The target is a YCII-related domain-containing protein.

Target sequence: MQFLIFLYDATDAGAQERRARIRPDHLKRAEHFQHANHLLIGGALLNDAGDVIGSAAAIQFDTRAELDEWFNTDPYKLGNVWARMEVHNFRVAPHYNIQPIIKETH

Starting antibody Fv, with each chain numbered sequentially: VH: QVQLVQSGAEVKKPGSSVKVSCKASGYDIARYYTSWVRQAPGQGLEWIGGIIHVLRITNYNAKFQGRVTITVDKSTTTAYMELSSLRSEDTAVYFCARSDFMKIGFAMDVWGQGTTVTVSS VL: DIQMTQSPSSLSASVGDRVTITCKASQSISKFVAWYQQKPGKAPKFLIYANKPDKSGVPDRFSGSGSGTDFTLTISSLQPEDFATYFCQQVFSLPFTFGQGTKLEIK

All structures and binding effects described here are computed estimates, and only experiments could confirm them.

## Variant 1: heavy-chain I104P

The heavy-chain swap I104P, in CDR-H3, is predicted to be strongly beneficial relative to the starting design. Ile104 has no consistent contact with the target, whereas proline rests against target Phe33. Nearby, heavy-chain Met102 trades target His32 for Lys28, and light-chain Ser30 loses its packing against target Ala65. Proline restricts the backbone, so the gain may reflect a different loop shape as well as the new contact. The swap is carried forward.

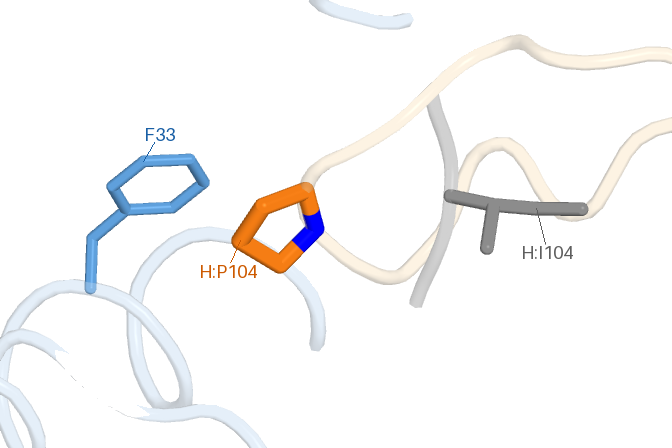
Heavy-chain I104P beside target Phe33, with the old binder overlaid on the new pose, the old side chain in gray, the new in orange and the target in blue. These views use one predicted model apiece and draw its polar contacts as dashes; a bond that most other predictions lack is treated as absent in the text.

## Variant 2: heavy-chain F101Y

Adding heavy-chain F101Y, also in CDR-H3, is predicted to be beneficial. Phe101 lies against target Pro75 and makes a backbone hydrogen bond to target Arg29. Tyrosine keeps the Pro75 contact and loses that bond, but touches and hydrogen-bonds to target Asp25. A hydroxyl suits a carboxylate partner, which plausibly explains the gain.

Elsewhere, light-chain Lys52 gains a hydrogen bond to the backbone of target Glu104, while heavy-chain Ile57 and Met102 lose contact with target Pro75 and Arg29, respectively. This becomes the best design so far.

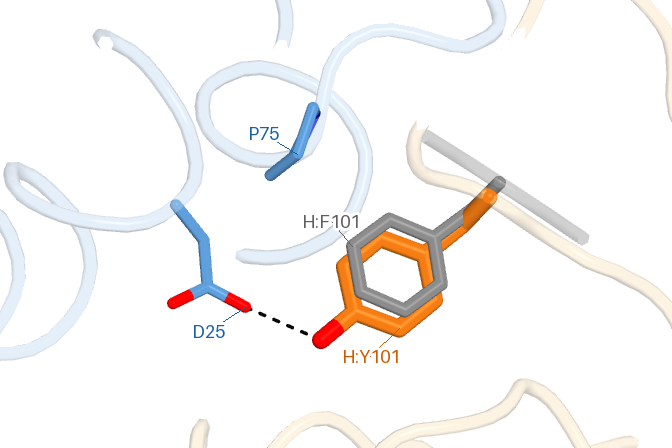
Heavy-chain F101Y with target Asp25 and Pro75.

## Variant 3: heavy-chain I52L + light-chain F92Y

Together, heavy-chain I52L + light-chain F92Y are predicted to be strongly deleterious. Ile52, in CDR-H2, only grazes target Leu78. Phe92, in CDR-L3, is much more involved, lying across target Ala65, Asp68 and Glu69 and making a backbone hydrogen bond to Asn72. The variant cannot be placed reliably on the target, so its contacts are unknown. Neither swap can be blamed alone, and both are dropped.

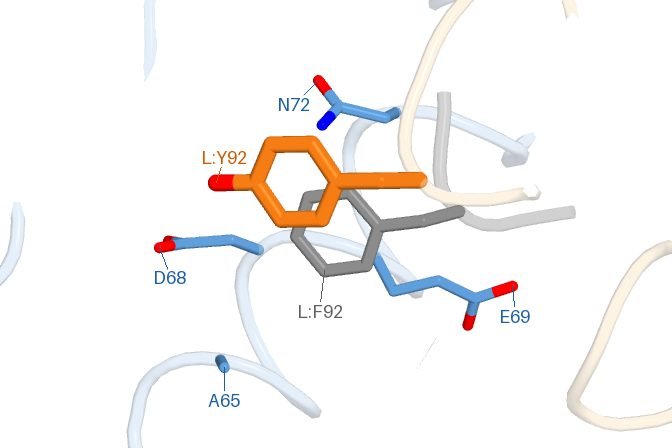
Light-chain F92Y with target Ala65, Asp68, Glu69 and Asn72.

## Variant 4: light-chain F92K

On its own, light-chain F92K is predicted to be strongly deleterious. Lysine might seem a natural partner for target Asp68 and Glu69, yet no dependable binding arrangement emerges. This suggests that the broad face of the phenylalanine ring matters more here than complementary charge. Phe92 stays.

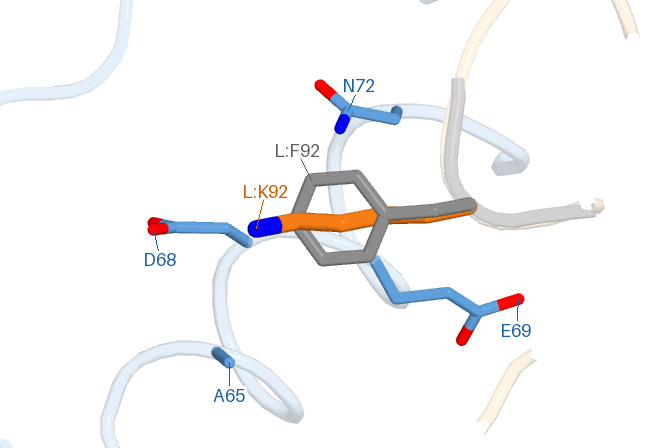
Light-chain F92K overlaid on the earlier design's pose, with target Ala65, Asp68, Glu69 and Asn72.

## Variant 5: heavy-chain P104E + light-chain S93D

The pair heavy-chain P104E + light-chain S93D is predicted to be beneficial. The glutamate gives up proline's contact with target Phe33 and finds no regular partner, while Asp93, in CDR-L3, touches target Asn72 just as serine does. Heavy-chain Ile57 regains target Pro75, and heavy-chain Met102 regains target Arg29. Heavy-chain Tyr101 loses its packing against target Asp25 and Pro75 but keeps its hydrogen bond.

The swapped residues' own contacts do not explain the gain, and neither can take sole credit. The Phe33 contact does, however, appear dispensable. Both swaps enter the best design so far.

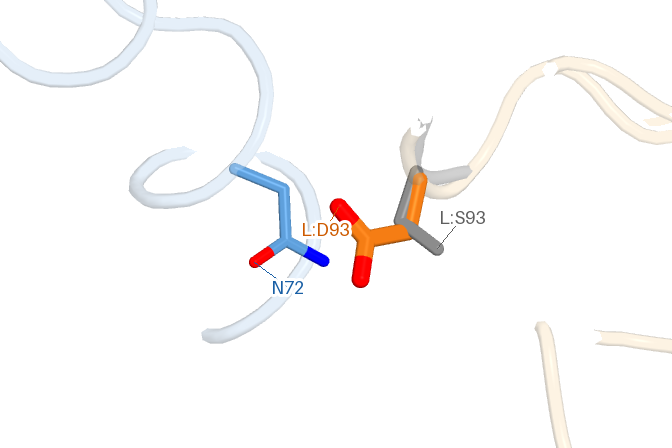
Light-chain S93D with target Asn72.

## Variant 6: heavy-chain V54A + light-chain K52E

Combining heavy-chain V54A + light-chain K52E is predicted to be neutral. In CDR-H2, alanine loses valine's faint contact with target Arg21. In CDR-L2, Lys52 only brushes target Glu104, and its replacement lies against target His106, as light-chain Lys55 now does too. These contacts may be worth little, or their effects may cancel. Neither swap is kept.

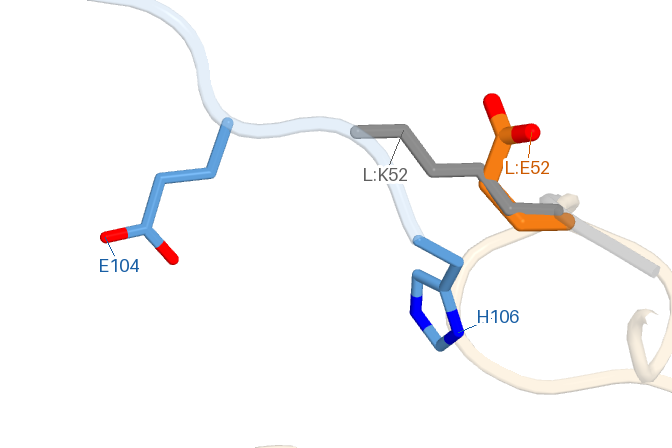
Light-chain K52E with target Glu104 and His106.

## Variant 7: heavy-chain R56E

Reversing a CDR-H2 charge with heavy-chain R56E is predicted to be neutral. Arg56 sits against target Arg21, bringing like charges together, and glutamate keeps the contact while forming a salt bridge. That looks favorable, but the cost of taking charged groups out of water can offset their attraction, which may be happening here. Arg56 is retained.

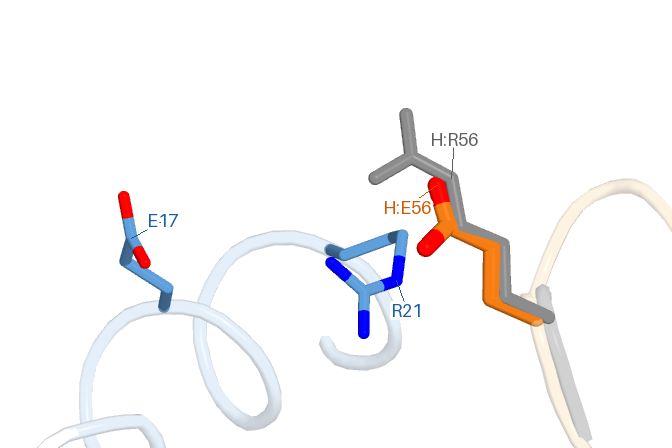
Heavy-chain R56E with target Glu17 and Arg21.

## Variant 8: heavy-chain H53D + light-chain K55S

A neutral effect is predicted for heavy-chain H53D + light-chain K55S. The positions lie in CDR-H2 and CDR-L2, respectively, and neither holds a lasting contact with the target before or after the swap. That probably explains why the changes in charge go unnoticed. The best design so far is unchanged.

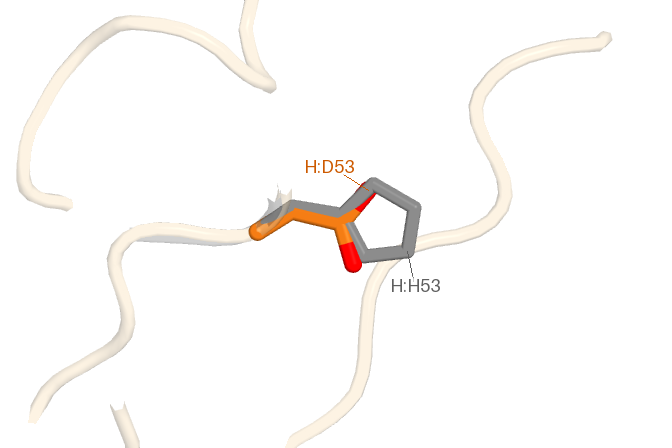
Heavy-chain H53D, with no target residue near enough to be drawn.

## Variant 9: light-chain F32L + F92I

The double swap light-chain F32L + F92I is predicted to be strongly deleterious. Phe32, in CDR-L1, covers target Glu66 and Glu69, but leucine reaches only Glu69. Isoleucine at 92 likewise keeps only Glu69, losing target Ala65, Asp68 and the backbone hydrogen bond to Asn72. Light-chain Lys55 picks up target His106. The smaller aliphatic side chains seem unable to cover this helix as the rings do, although the pair cannot show how the loss is shared. Both are discarded.

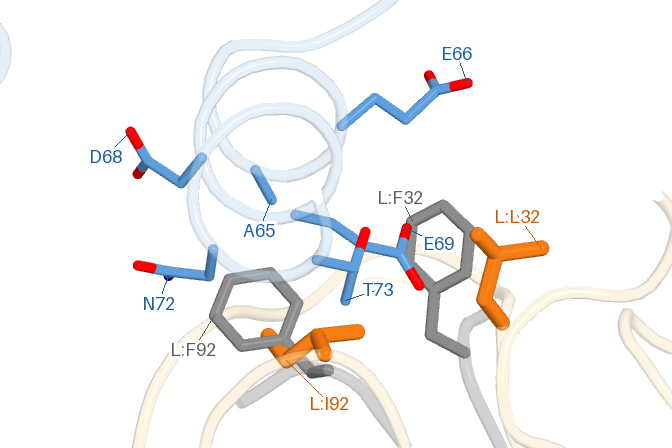
Light-chain F32L + F92I with target Ala65, Glu66, Asp68, Glu69, Asn72 and Thr73.

## Variant 10: heavy-chain L55W + light-chain S28T

For heavy-chain L55W + light-chain S28T, the predicted effect is strongly deleterious. Leu55, in CDR-H2, makes a backbone hydrogen bond to target Arg21 and rests on Ile22 and Asp25. Tryptophan preserves all this, reaches target Pro75 and Leu78, and adds a hydrogen bond to Asp25. However, heavy-chain Ile57 loses target Ile22, Pro75 and Leu78. Position 28, in CDR-L1, skims target Ala65 with either side chain.

The large indole may be displacing a useful neighbor, though its effect is not isolated here. Neither swap is kept.

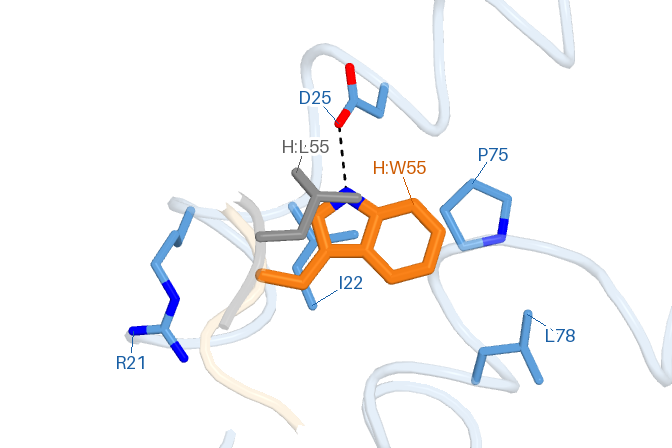
Heavy-chain L55W with target Arg21, Ile22, Asp25, Pro75 and Leu78.

## Variant 11: heavy-chain R56D

Heavy-chain R56D is predicted to be neutral. Like glutamate, the shorter aspartate stays against target Arg21 and replaces the like-charge pairing with a salt bridge. Since neither acid improves on the best design so far, charge at this position seems to count for little. Arg56 remains.

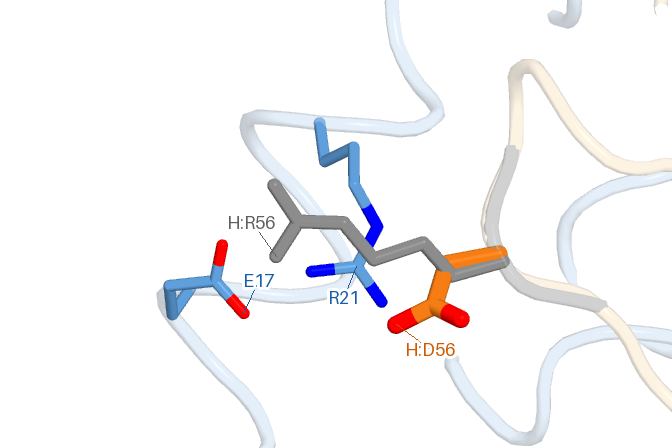
Heavy-chain R56D with target Glu17 and Arg21.

## Variant 12: heavy-chain M108L

In CDR-H3, heavy-chain M108L is predicted to be neutral. Neither methionine nor leucine engages the target consistently, and exchanging hydrophobic residues of similar size presumably leaves the loop much as it is. The swap is not adopted.

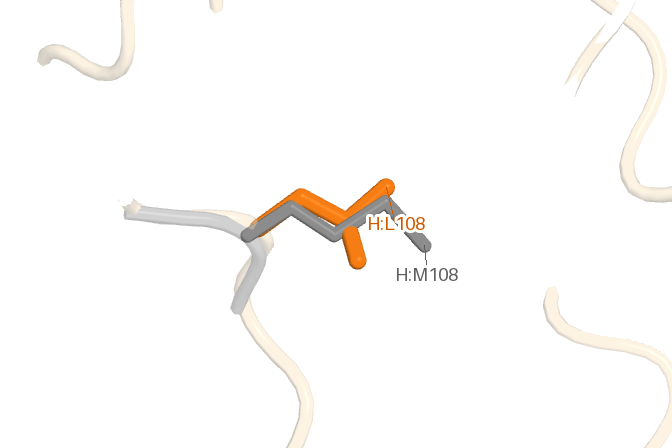
Heavy-chain M108L, with no target residue within drawing range.

## Variant 13: light-chain F32V

The single swap light-chain F32V is predicted to be deleterious. Valine holds on to target Glu69 but loses Glu66, while light-chain Ser30 gains a contact with target Ala65. A short, branched side chain apparently cannot span the two glutamates, which lie about a helical turn apart. Phe32 is retained.

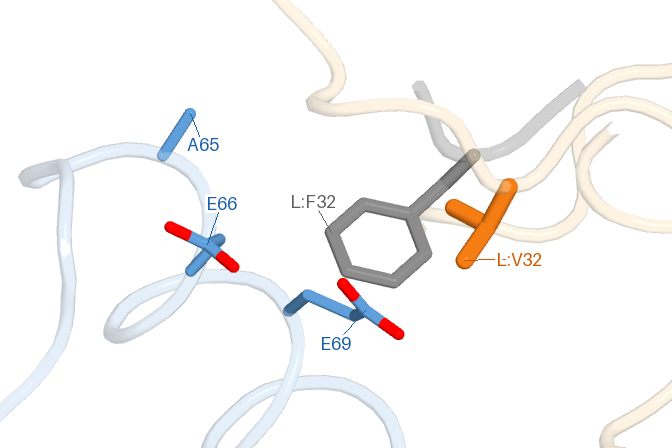
Light-chain F32V with target Ala65, Glu66 and Glu69.

## Variant 14: light-chain F32L

Taken alone, light-chain F32L is predicted to be strongly deleterious. Again target Glu69 is kept and Glu66 lost, and light-chain Phe92 also slips off target Ala65. A new salt bridge between light-chain Asp93 and target Lys77 does not compensate.

Both aliphatic replacements thus point to a need for the ring at position 32. Because F32L suffices for a large loss, variant 9 says little about the cost of F92I itself. The swap is rejected.

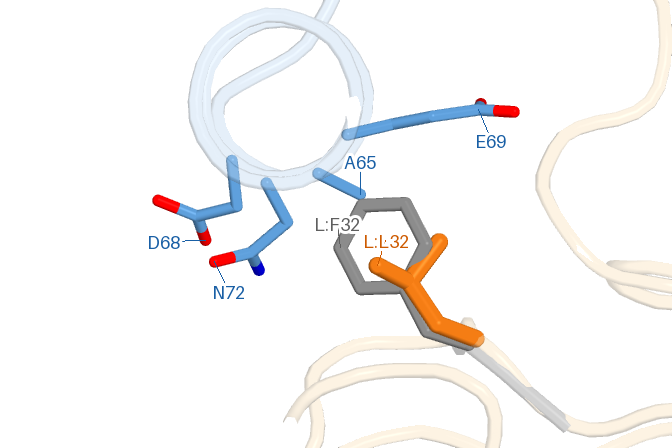
Light-chain F32L with target Ala65, Asp68, Glu69 and Asn72, the old binder overlaid on the new pose.

## Variant 15: light-chain S30K

A strongly deleterious effect is predicted for light-chain S30K, in CDR-L1. Serine lightly touches target Thr63, Ala65 and Glu66, and with lysine the modelled complex is too uncertain for contacts to be assigned. There may be too little room for a long side chain, despite the acidic residue nearby. Ser30 stays.

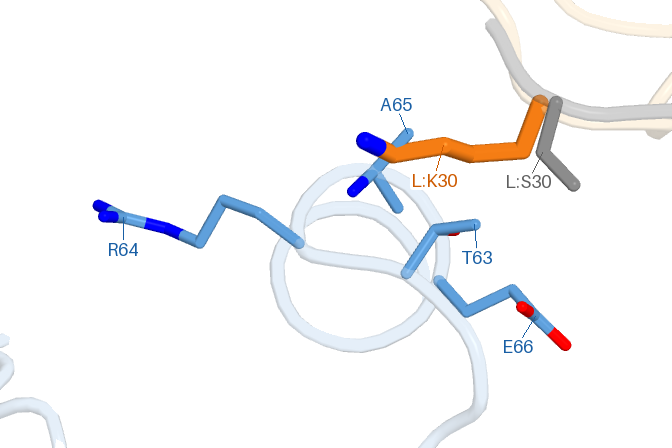
Light-chain S30K overlaid on the earlier design's pose, with target Thr63, Arg64, Ala65 and Glu66.

## Variant 16: heavy-chain L55F

Heavy-chain L55F is predicted to be strongly deleterious. Phenylalanine reproduces leucine's backbone hydrogen bond to target Arg21 and its packing against Ile22 and Asp25, so the contacts do not account for the loss. Read alongside the tryptophan variant, the result suggests that bulky rings fit this position poorly. Leu55 is kept.

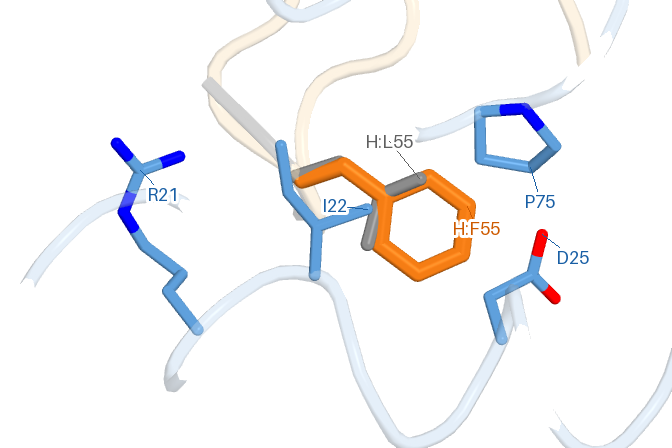
Heavy-chain L55F with target Arg21, Ile22, Asp25 and Pro75.

## Variant 17: heavy-chain R56K

The swap heavy-chain R56K is predicted to be neutral. Lysine still lies against target Arg21, though without the close approach of like charges. Two basic and two acidic residues now fare alike here, all touching Arg21, which supports the view that charge is unimportant at this site. The best design so far keeps arginine.

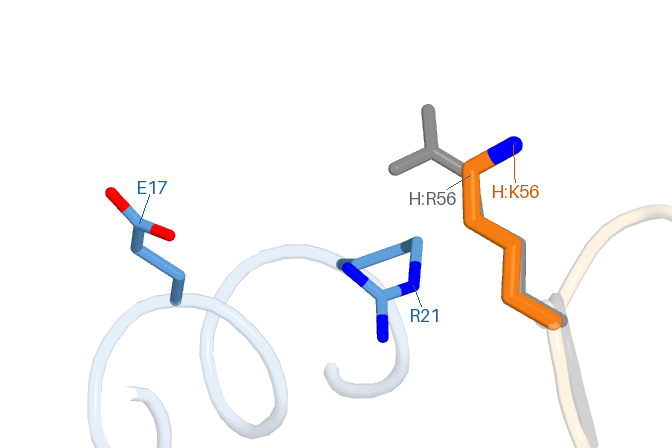
Heavy-chain R56K with target Glu17 and Arg21.

## Variant 18: heavy-chain L55N

With heavy-chain L55N, the predicted effect is neutral. Asparagine maintains the backbone hydrogen bond to target Arg21 and the contacts with Ile22 and Asp25, and it adds a hydrogen bond to Asp25. It is polar but close to leucine in size, so size appears to matter more here than hydrophobicity. The swap is not carried forward.

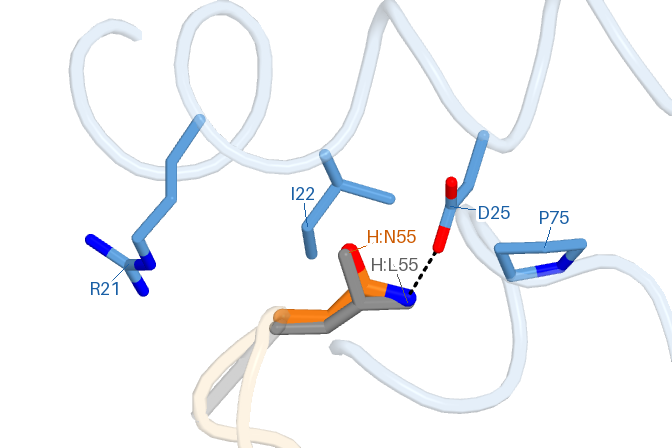
Heavy-chain L55N with target Arg21, Ile22, Asp25 and Pro75.

## The final design

The best design overall is variant 5, which differs from the start by heavy-chain F101Y + I104E and light-chain S93D. It is predicted to be far better than the starting design, and its interface is modelled with confidence.

Final sequence: VH: QVQLVQSGAEVKKPGSSVKVSCKASGYDIARYYTSWVRQAPGQGLEWIGGIIHVLRITNYNAKFQGRVTITVDKSTTTAYMELSSLRSEDTAVYFCARSDYMKEGFAMDVWGQGTTVTVSS VL: DIQMTQSPSSLSASVGDRVTITCKASQSISKFVAWYQQKPGKAPKFLIYANKPDKSGVPDRFSGSGSGTDFTLTISSLQPEDFATYFCQQVFDLPFTFGQGTKLEIK

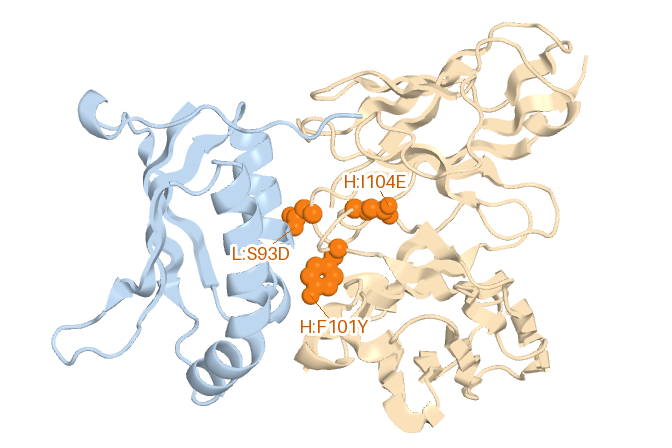
The whole final complex, with the target in pale blue, the binder in pale orange and the side chains that differ from the start as orange spheres.

## What the target wants from a binder

On the light chain, the predictions favor phenylalanine at positions 32 and 92, covering the target helix from Ala65 to Asn72. Although this surface is acidic, lysine at light-chain 30 or 92 is strongly disfavored, and aliphatic replacements for Phe32 also fare worse. Serine is the safer choice at 30.

On the heavy chain, they favor tyrosine at 101, hydrogen-bonded to target Asp25, and a medium-sized leucine or asparagine at 55, where large rings are best avoided. Heavy-chain Glu104 and light-chain Asp93 are favored as a pair, and proline also outperforms isoleucine at 104. Heavy-chain Ile57, Asn59 and Phe106 and light-chain Leu94 gather around target Leu78, while heavy-chain Met102 covers target Asp25, Lys28 and Arg29. These residues help carry the modelled interface, but their alternatives are untested.

Heavy-chain position 56 accepts either charge, and a salt bridge there brings no predicted gain. Overall, the predictions favor preserving aromatic coverage and matching side-chain size over simply pairing opposite charges.